The antibody Fv described here covers a mostly helical surface of a stress-response A/B barrel domain-containing protein from leotiomyceta, reaching onto a neighboring loop and strand. The patch mixes aromatic and aliphatic side chains with charged and polar ones.

Target sequence: MTTTGVMHLVLFKLKDSLTEEQVKEFCDDMLALKSLCVHHETREPYIINSSGGRDNSPEGAQGGFTHGFVVEFSNEEQRDYYVFKDPAHQAFVKKNSPRFDDVRVLDYTKSVY

Starting Fv: VH: EVQLVESGAEVKKPGSSVKVSCKASGGTFRDYLMSWVRQAPGQGLEWMGRIAVRYEIARYAQKFQGRVTITADESTSTAYMELSSLRSEDTAVYYCARDKSHKLYKITAYWGQGTTVTVSS VL: QSALTQPASVSGSLGQSVTISCTGTSSDVEDLDLVSWYQQHPGKAPNLMIYDDKRNPGVSNRFSGSKSGNTASLTISGLQAEDEADYYCSSNEDNFISVFGGGTKLTVL

Structure prediction before any mutation:
């Protein structure tokens, strides 16, 4: 019961000017990270799960963010590799940064309150 | 308020190493991202590297890869930059800085006062 | 080597406006990544003024940043004597590797 899974929540405010094809490409790129991100030491994929989609919250509390994604890691070390070192993640950010106006990130370790 | 206080001026000989310290206060040091930036006399700013303090994960500018080591000590709230194999062109003011994130990019927001390192024979 | 090009100097008269440019010199054919701007007075550490299109807290609304394509601009309106300083742009080569432009000396006439 030392499972310490880390959840990485990412909200994007995609630009209004994007076409539907560009929005799809952005989302496909983000979800492809699960297969593209491999750890340099093991040479193996390390993202446990990833999902995301367009906001459909009816409460009006989304703050202008248009899309949300959840990325699951086994532990903090793998999340840190993703954030600080993973070249596929870095390439995603470089390619896609012109397509969003804002991003919000919140990470938590499961069951740590 | 975030405060960064660097160690005093140093005079070094070519071929030696220097280790500059940067003591932080005014926040939770283990959560910091810290950069080191240098400026040779009459020259522009040159970014050297960055550390995520909590995990001691550092990334370096290509020019300094192999010569620079950036570390941190949580118990003293102090970051360090060590530059080895010093040459005369390493004479500069060395700044530490605390970074912040915006849109997943890192921005150097708070600066120390700078440490002058002079390399001469 | 710097991937960001700035003019070596610009000048303007008290009360006028000036614009300092920062242009990417490698790779990105589309857009320059997020740019920040720093002011440095002689003998002092740099000071963050603008990041992206936002002013750092405490920075006068006379300072504004913009970006179009591969060029970012810092505009200073209502020039004052204390605006005379060196100005640097900075961007990221990836989301953790930073680079500075060569700097621009602003002279207030």
């Amino acid at each position: 019961m030392t499972t310490t899974g880390v959840m990485h929540l990412v909200l994007f405010k995609l630009k209004d000017s994007l076409t539907e094809e560009q929005v799809k490409e952005f989302c496909d790129d983000m979800l492809a990270l699960k297969s593209l991100c491999v750890h340099h030491e093991t040479r193996e994929p390390y993202i446990i799960n990833s999902s995301g989609g367009r906001d459909n919250s009816p409460e009006g509390a989304q703050g202008g963010f248009t899309h949300g994604f959840v990325v699951e890691f086994s532990n903090e070390e793998q999340r840190d590799y993703y954030v600080f070192k993973d070249p596929a993640h870095q390439a995603f950010v470089k390619k896609n940064s012109p397509r969003f106006d804002d991003v919000r990130v919140l990470d938590y370790t499961k069951s740590v309150y | 308020e975030v405060q960064l206080v660097e160690s005093g001026a140093e005079v070094k000989k070519p071929g030696s190493s220097v280790k500059v310290s940067c003591k932080a206060s005014g926040g939770t040091f283990r959560d910091y991202l810290m950069s080191w930036v240098r400026q040779a006399p009459g020259q522009g700013l040159e970014w050297m590297g960055r550390i995520a303090v909590r995990y001691e994960i550092a990334r370096y500018a290509q020019k300094f890869q192999g010569r620079v080591t950036i570390t941190a000590d949580e118990s003293t709230s102090t970051a360090y930059m060590e530059l080895s194999s010093l040459r005369s062109e390493d004479t500069a003011v060395y700044y530490c800085a605390r970074d912040k994130s915006h849109k997943l990019y890192k921005i150097t927001a708070y600066w120390g006062q700078g440490t002058t390192v002079t390399v001469s024979s | 080597q710097s991937a960001l090009t700035q003019p070596a100097s610009v000048s303007g008269s008290l009360g006028q406006s000036v614009t300092i440019s920062c242009t990417g010199t490698s790779s990105d054919v589309e857009d320059l990544d997020l740019v920040s701007w720093y002011q440095q007075h002689p003998g002092k550490a740099p000071n963050l003024m603008i990041y992206d299109d936002k002013r750092n807290p405490g920075v006068s609304n006379r300072f504004s940043g913009s970006k179009s394509g591969n060029t970012a601009s810092l505009t200073i309106s209502g020039l004052q004597a204390e605006d005379e300083a060196d100005y640097y742009c900075s961007s990221n080569e990836d989301n953790f590797i930073s680079v500075f432009g060569g700097g621009t000396k602003l002279t207030v006439l």

All structures and binding effects here are computed, not measured. Binder residues are marked VH or VL, and unmarked residues belong to the target. Numbering runs sequentially along each chain rather than following an antibody scheme.

## Candidate 1: VL position 96

VL p.Phe96Arg replaces a CDR-L3 ring that rests against the target's Phe84. Frankly, in the prediction it looks like a step backward. The variant cannot be placed reliably, so its contacts are unknown, but a flexible, charged side chain is probably a poor substitute in an aromatic pairing.

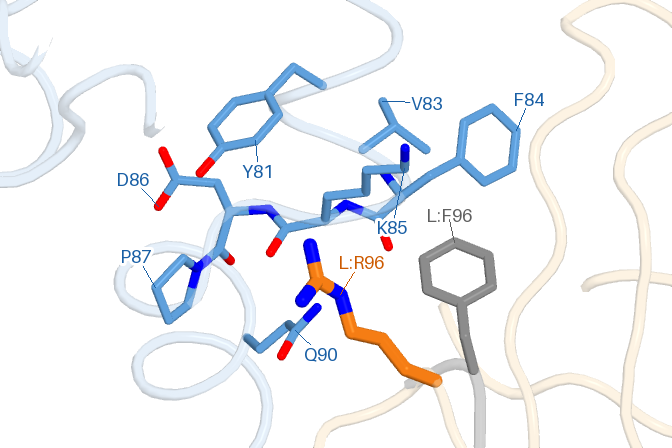
VL p.Phe96Arg laid onto the earlier pose near Val83, Phe84 and Lys85, with the old side chain gray, the new one orange and target residues blue. The close-ups each come from a single predicted structure, whose polar contacts are dashed; only those that persist from model to model count as bonds in the text.

## Candidate 2: VL position 96

VL p.Phe96His offers Phe84 a different ring. The model suggests much looser binding than with the current lead, still the starting design. Again there is no trustworthy pose; histidine may be too small and polar to stand in for phenylalanine.

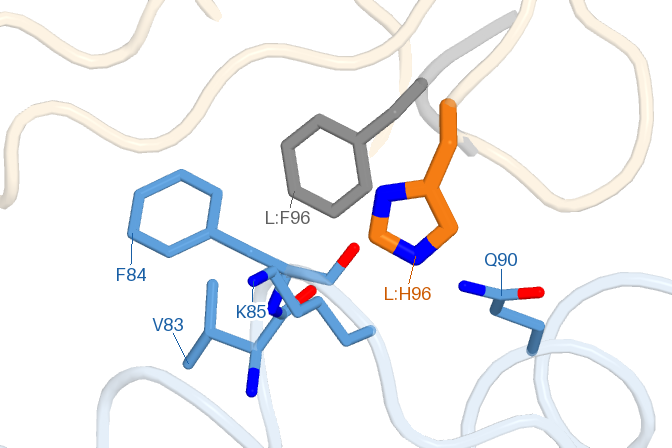
VL p.Phe96His laid onto the earlier pose near Val83, Phe84, Lys85 and Gln90.

## Candidate 3: VH position 104

VH p.Leu104Ala shortens a CDR-H3 side chain that touches both helical Val93 and Val103 on the strand. The result is a large loss in predicted affinity. No reliable pose emerges, but a lone methyl group presumably cannot span the two valines.

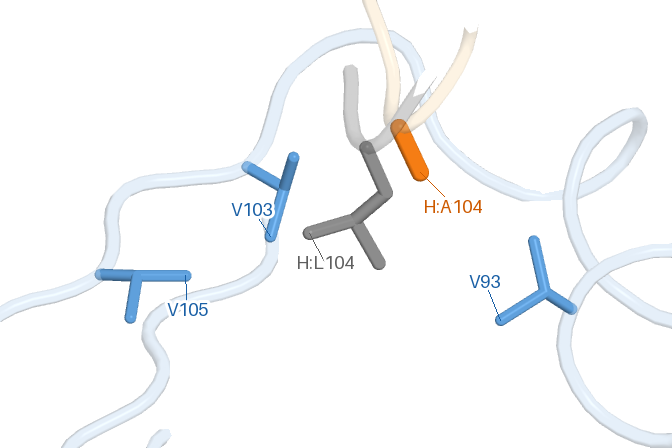
VH p.Leu104Ala with Val93, Val103 and Val105.

## Candidate 4: VL position 96

VL p.Phe96Trp swaps the phenyl ring against Phe84 for an indole. Introduced into the current lead, it produces a gain in computed binding and is carried forward. The tryptophan keeps Phe84, extends over Val83 and hydrogen-bonds to the Val83 backbone. A broader hydrophobic face and the ring's NH donor probably both help.

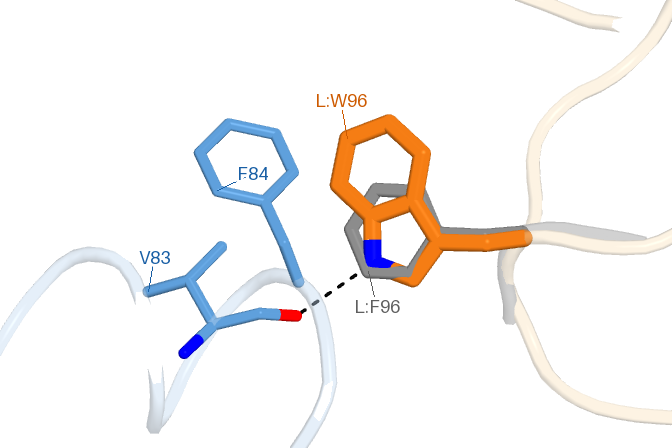
VL p.Phe96Trp with Val83 and Phe84.

## Candidate 5: VH position 55

VH p.Tyr55His changes a CDR-H2 tyrosine that, in the current lead, only grazes Glu76, Arg79, Asp80 and Phe84. The predicted call is greatly enhanced binding, and this candidate becomes the current lead. The histidine settles against Phe84. The smaller ring may simply fit better, though one contact hardly explains so large an effect.

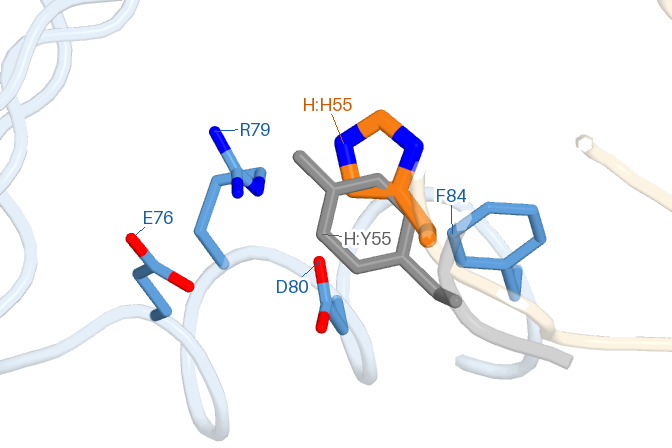
VH p.Tyr55His with Glu76, Arg79, Asp80 and Phe84.

## Candidate 6: VH position 52

VH p.Ala52Phe puts a ring where a CDR-H2 methyl group meets Phe84. The modeled complex suggests that binding loosens sharply. The phenylalanine still touches Phe84, and VL Asn95 gains a contact with Val93, so the contacts alone do not account for the loss. Crowding around Phe84 is a plausible cause.

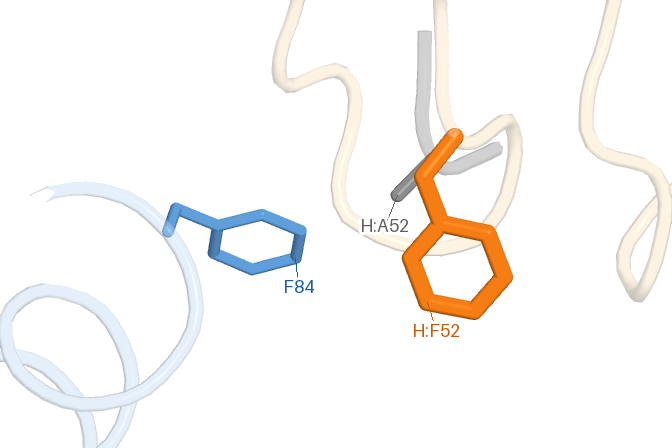
VH p.Ala52Phe with Phe84.

## Candidate 7: VH position 103

VH p.Lys103Glu reverses a charge in CDR-H3. The lysine lies against Phe100 and Asp101 and hydrogen-bonds to the Phe100 backbone, while sitting close to the like-charged Lys15. This variant shows a large loss in computed affinity.

The glutamate retains only the Asp101 contact. Elsewhere, VH Tyr105 leaves Val93, and VL Asp33 trades its Lys94 salt bridge for a hydrogen bond to Ser97. Placing one carboxylate beside another and losing the backbone bond likely outweigh any relief near Lys15.

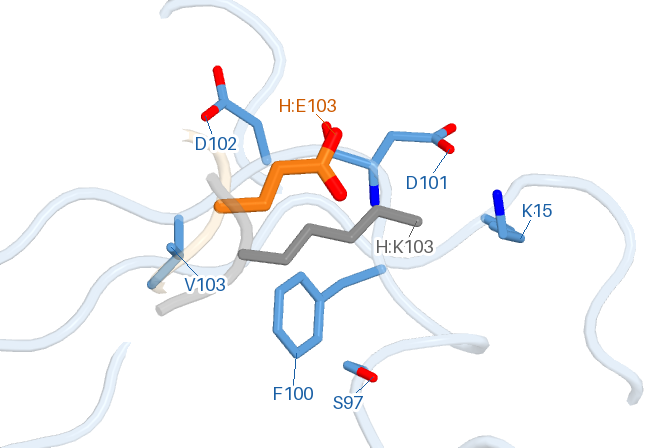
VH p.Lys103Glu with Lys15, Phe100, Asp101 and their neighbors.

## Candidate 8: VH position 105

VH p.Tyr105Asp replaces the CDR-H3 ring lying on Val93 with a short acidic side chain. As modeled, it looks like a long step backward. The aspartate finds no lasting partner on the target, and the pose shifts. That suggests the tyrosine both covers hydrophobic surface and helps seat the Fv.

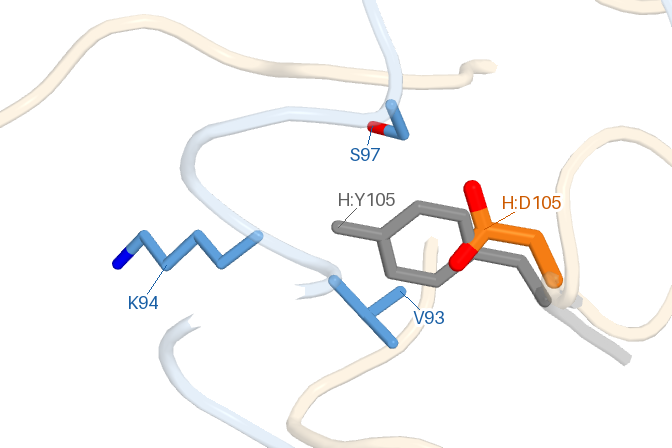
VH p.Tyr105Asp with Val93, Lys94 and Ser97.

## Candidate 9: VL position 95

VL p.Asn95Met alters a CDR-L3 residue in glancing contact with His89, Gln90 and Val93. Added to the current lead, it improves predicted binding and is kept. Methionine nestles against all three, and its backbone hydrogen-bonds to Gln90, although VH Lys103 loses touch with Asp101. The longer, nonpolar chain seems to fill space that asparagine leaves open.

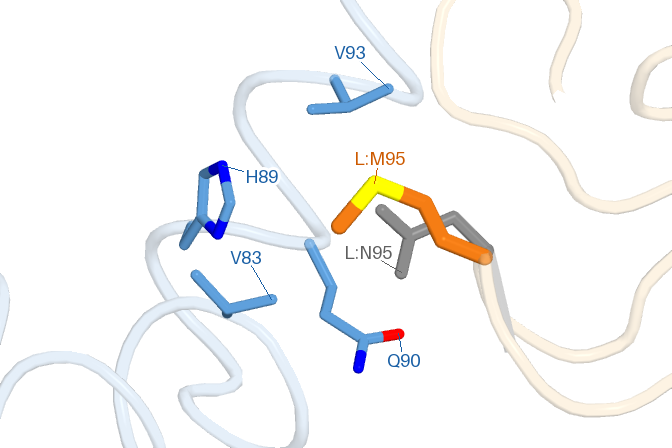
VL p.Asn95Met with Val83, His89, Gln90 and Val93.

## Candidate 10: VL position 96

VL p.Trp96Phe restores the starting residue where the indole covers Val83 and Phe84 and bonds to the Val83 backbone. The prediction is reduced binding, so tryptophan stays. Phenylalanine reaches both residues here but cannot make the hydrogen bond, which points to that bond as part of tryptophan's advantage.

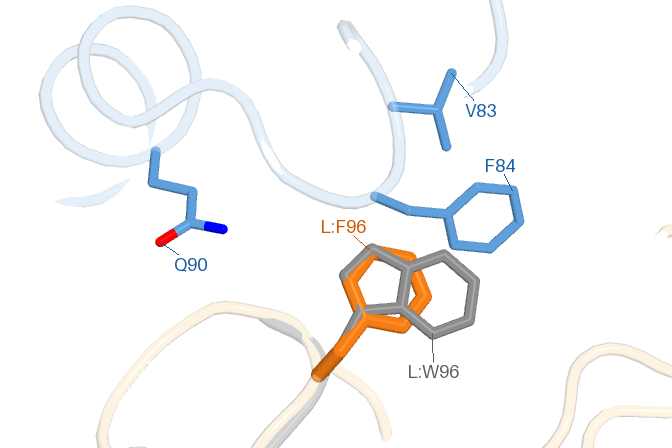
VL p.Trp96Phe with Val83, Phe84 and Gln90.

## Candidate 11: VL position 33

VL p.Asp33Gly removes a CDR-L1 side chain that leans on Lys94 and forms a salt bridge with it. The modeled complex suggests essentially unchanged binding, and the current lead stands. Glycine makes no persistent target contact. The salt bridge may barely repay the cost of stripping water from its two charges.

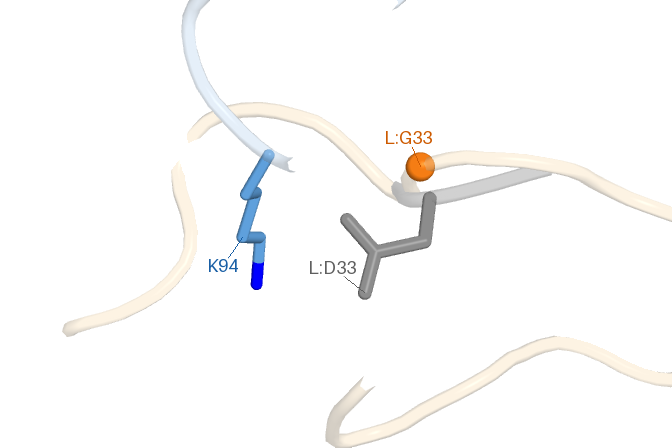
VL p.Asp33Gly with Lys94.

## Candidate 12: VH position 59

VH p.Arg59Tyr replaces the CDR-H2 arginine that hydrogen-bonds to the Phe84 backbone. The variant comes out with a loss in predicted affinity. Tyrosine preserves that bond and adds packing against Phe84, but VH Ile57 comes off Asp80 and VL Trp96 no longer rests on Val83. The ring apparently gains its contact at its neighbors' expense.

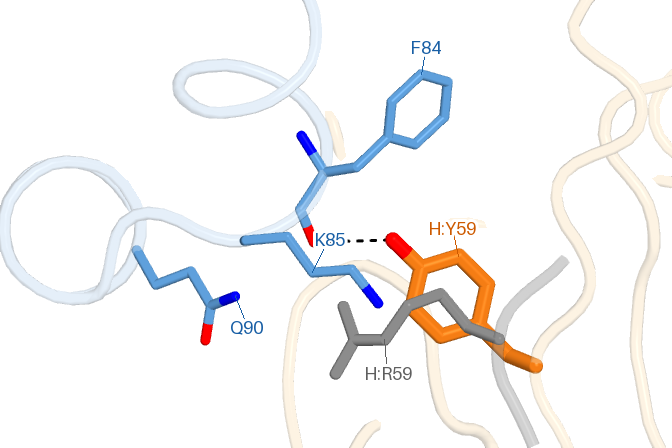
VH p.Arg59Tyr with Phe84, Lys85 and Gln90.

## Candidate 13: VL position 96

VL p.Trp96Ile puts a branched aliphatic chain in place of the indole on Val83 and Phe84. In the current lead, it produces a steep drop in computed binding. Isoleucine touches Phe84 but loses both the packing and the hydrogen bond at Val83, while VH Tyr105 picks up Ser97. Hydrophobicity alone seems insufficient without a broad, flat ring.

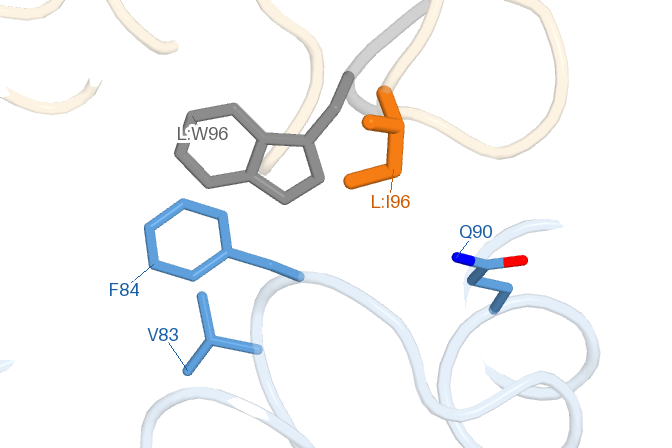
VL p.Trp96Ile with Val83, Phe84 and Gln90.

## Candidate 14: VL position 33

VL p.Asp33Gln exchanges the salt-bridge partner of Lys94 for a neutral amide. The predicted call is no real change in binding, so aspartate remains. Glutamine lies against Lys94 without the charge pairing. Together with the glycine result, this implies that the bridge contributes little.

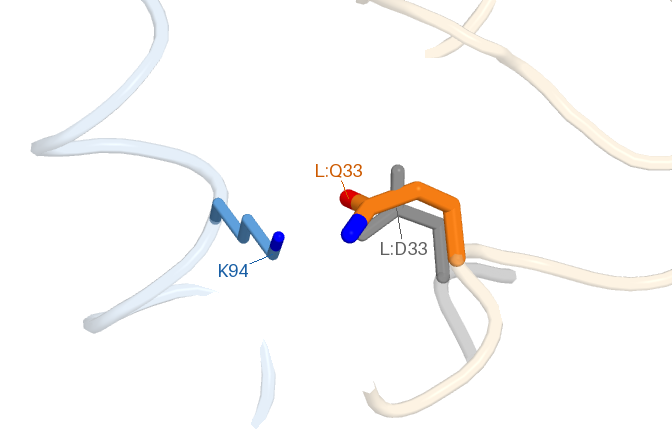
VL p.Asp33Gln with Lys94.

## The resulting design

The best design combines VH p.Tyr55His with VL p.Asn95Met/p.Phe96Trp. It is predicted to bind far better than the start, and its interface is modeled with confidence.

Final Fv: VH: EVQLVESGAEVKKPGSSVKVSCKASGGTFRDYLMSWVRQAPGQGLEWMGRIAVRHEIARYAQKFQGRVTITADESTSTAYMELSSLRSEDTAVYYCARDKSHKLYKITAYWGQGTTVTVSS VL: QSALTQPASVSGSLGQSVTISCTGTSSDVEDLDLVSWYQQHPGKAPNLMIYDDKRNPGVSNRFSGSKSGNTASLTISGLQAEDEADYYCSSNEDMWISVFGGGTKLTVL

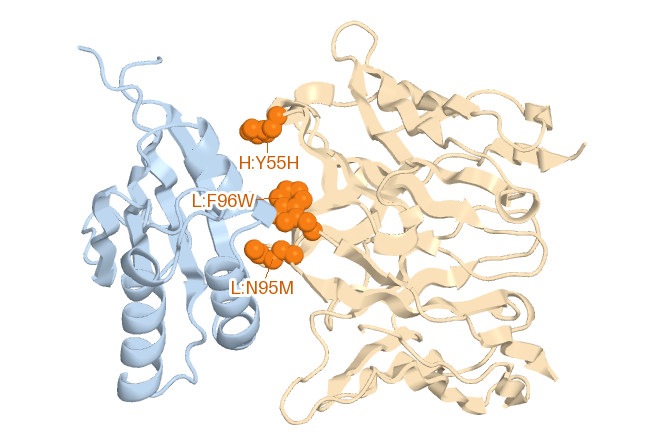
The whole final complex, with the target pale blue, the binder pale orange and the side chains that differ from the start as orange spheres.

## What this target wants

The predictions favor a close fit around two hydrophobic centers. At Val83 and Phe84, they prefer a large aromatic hydrogen-bond donor at VL 96, with tryptophan ahead of phenylalanine and with arginine, histidine and isoleucine all unfavorable. From the other chain, Phe84 is best met by a compact histidine at VH 55, a small alanine at VH 52 and a backbone-bonding arginine at VH 59. VH Ile57 also touches it but is untested. Large rings at VH 52, 55 and 59 are disfavored, even when they add a local contact.

Around Val93, the models favor substantial, largely nonpolar side chains: methionine at VL 95, leucine at VH 104 and tyrosine at VH 105. They argue against trimming the leucine to alanine or making the tyrosine a short acid.

The value of charge appears to depend on location. Lysine at VH 103, bonded to the backbone of Ser97 and Phe100 in the final model, is strongly preferred to an acid beside Asp101, whereas the salt bridge from VL 33 to Lys94 can go at little predicted cost.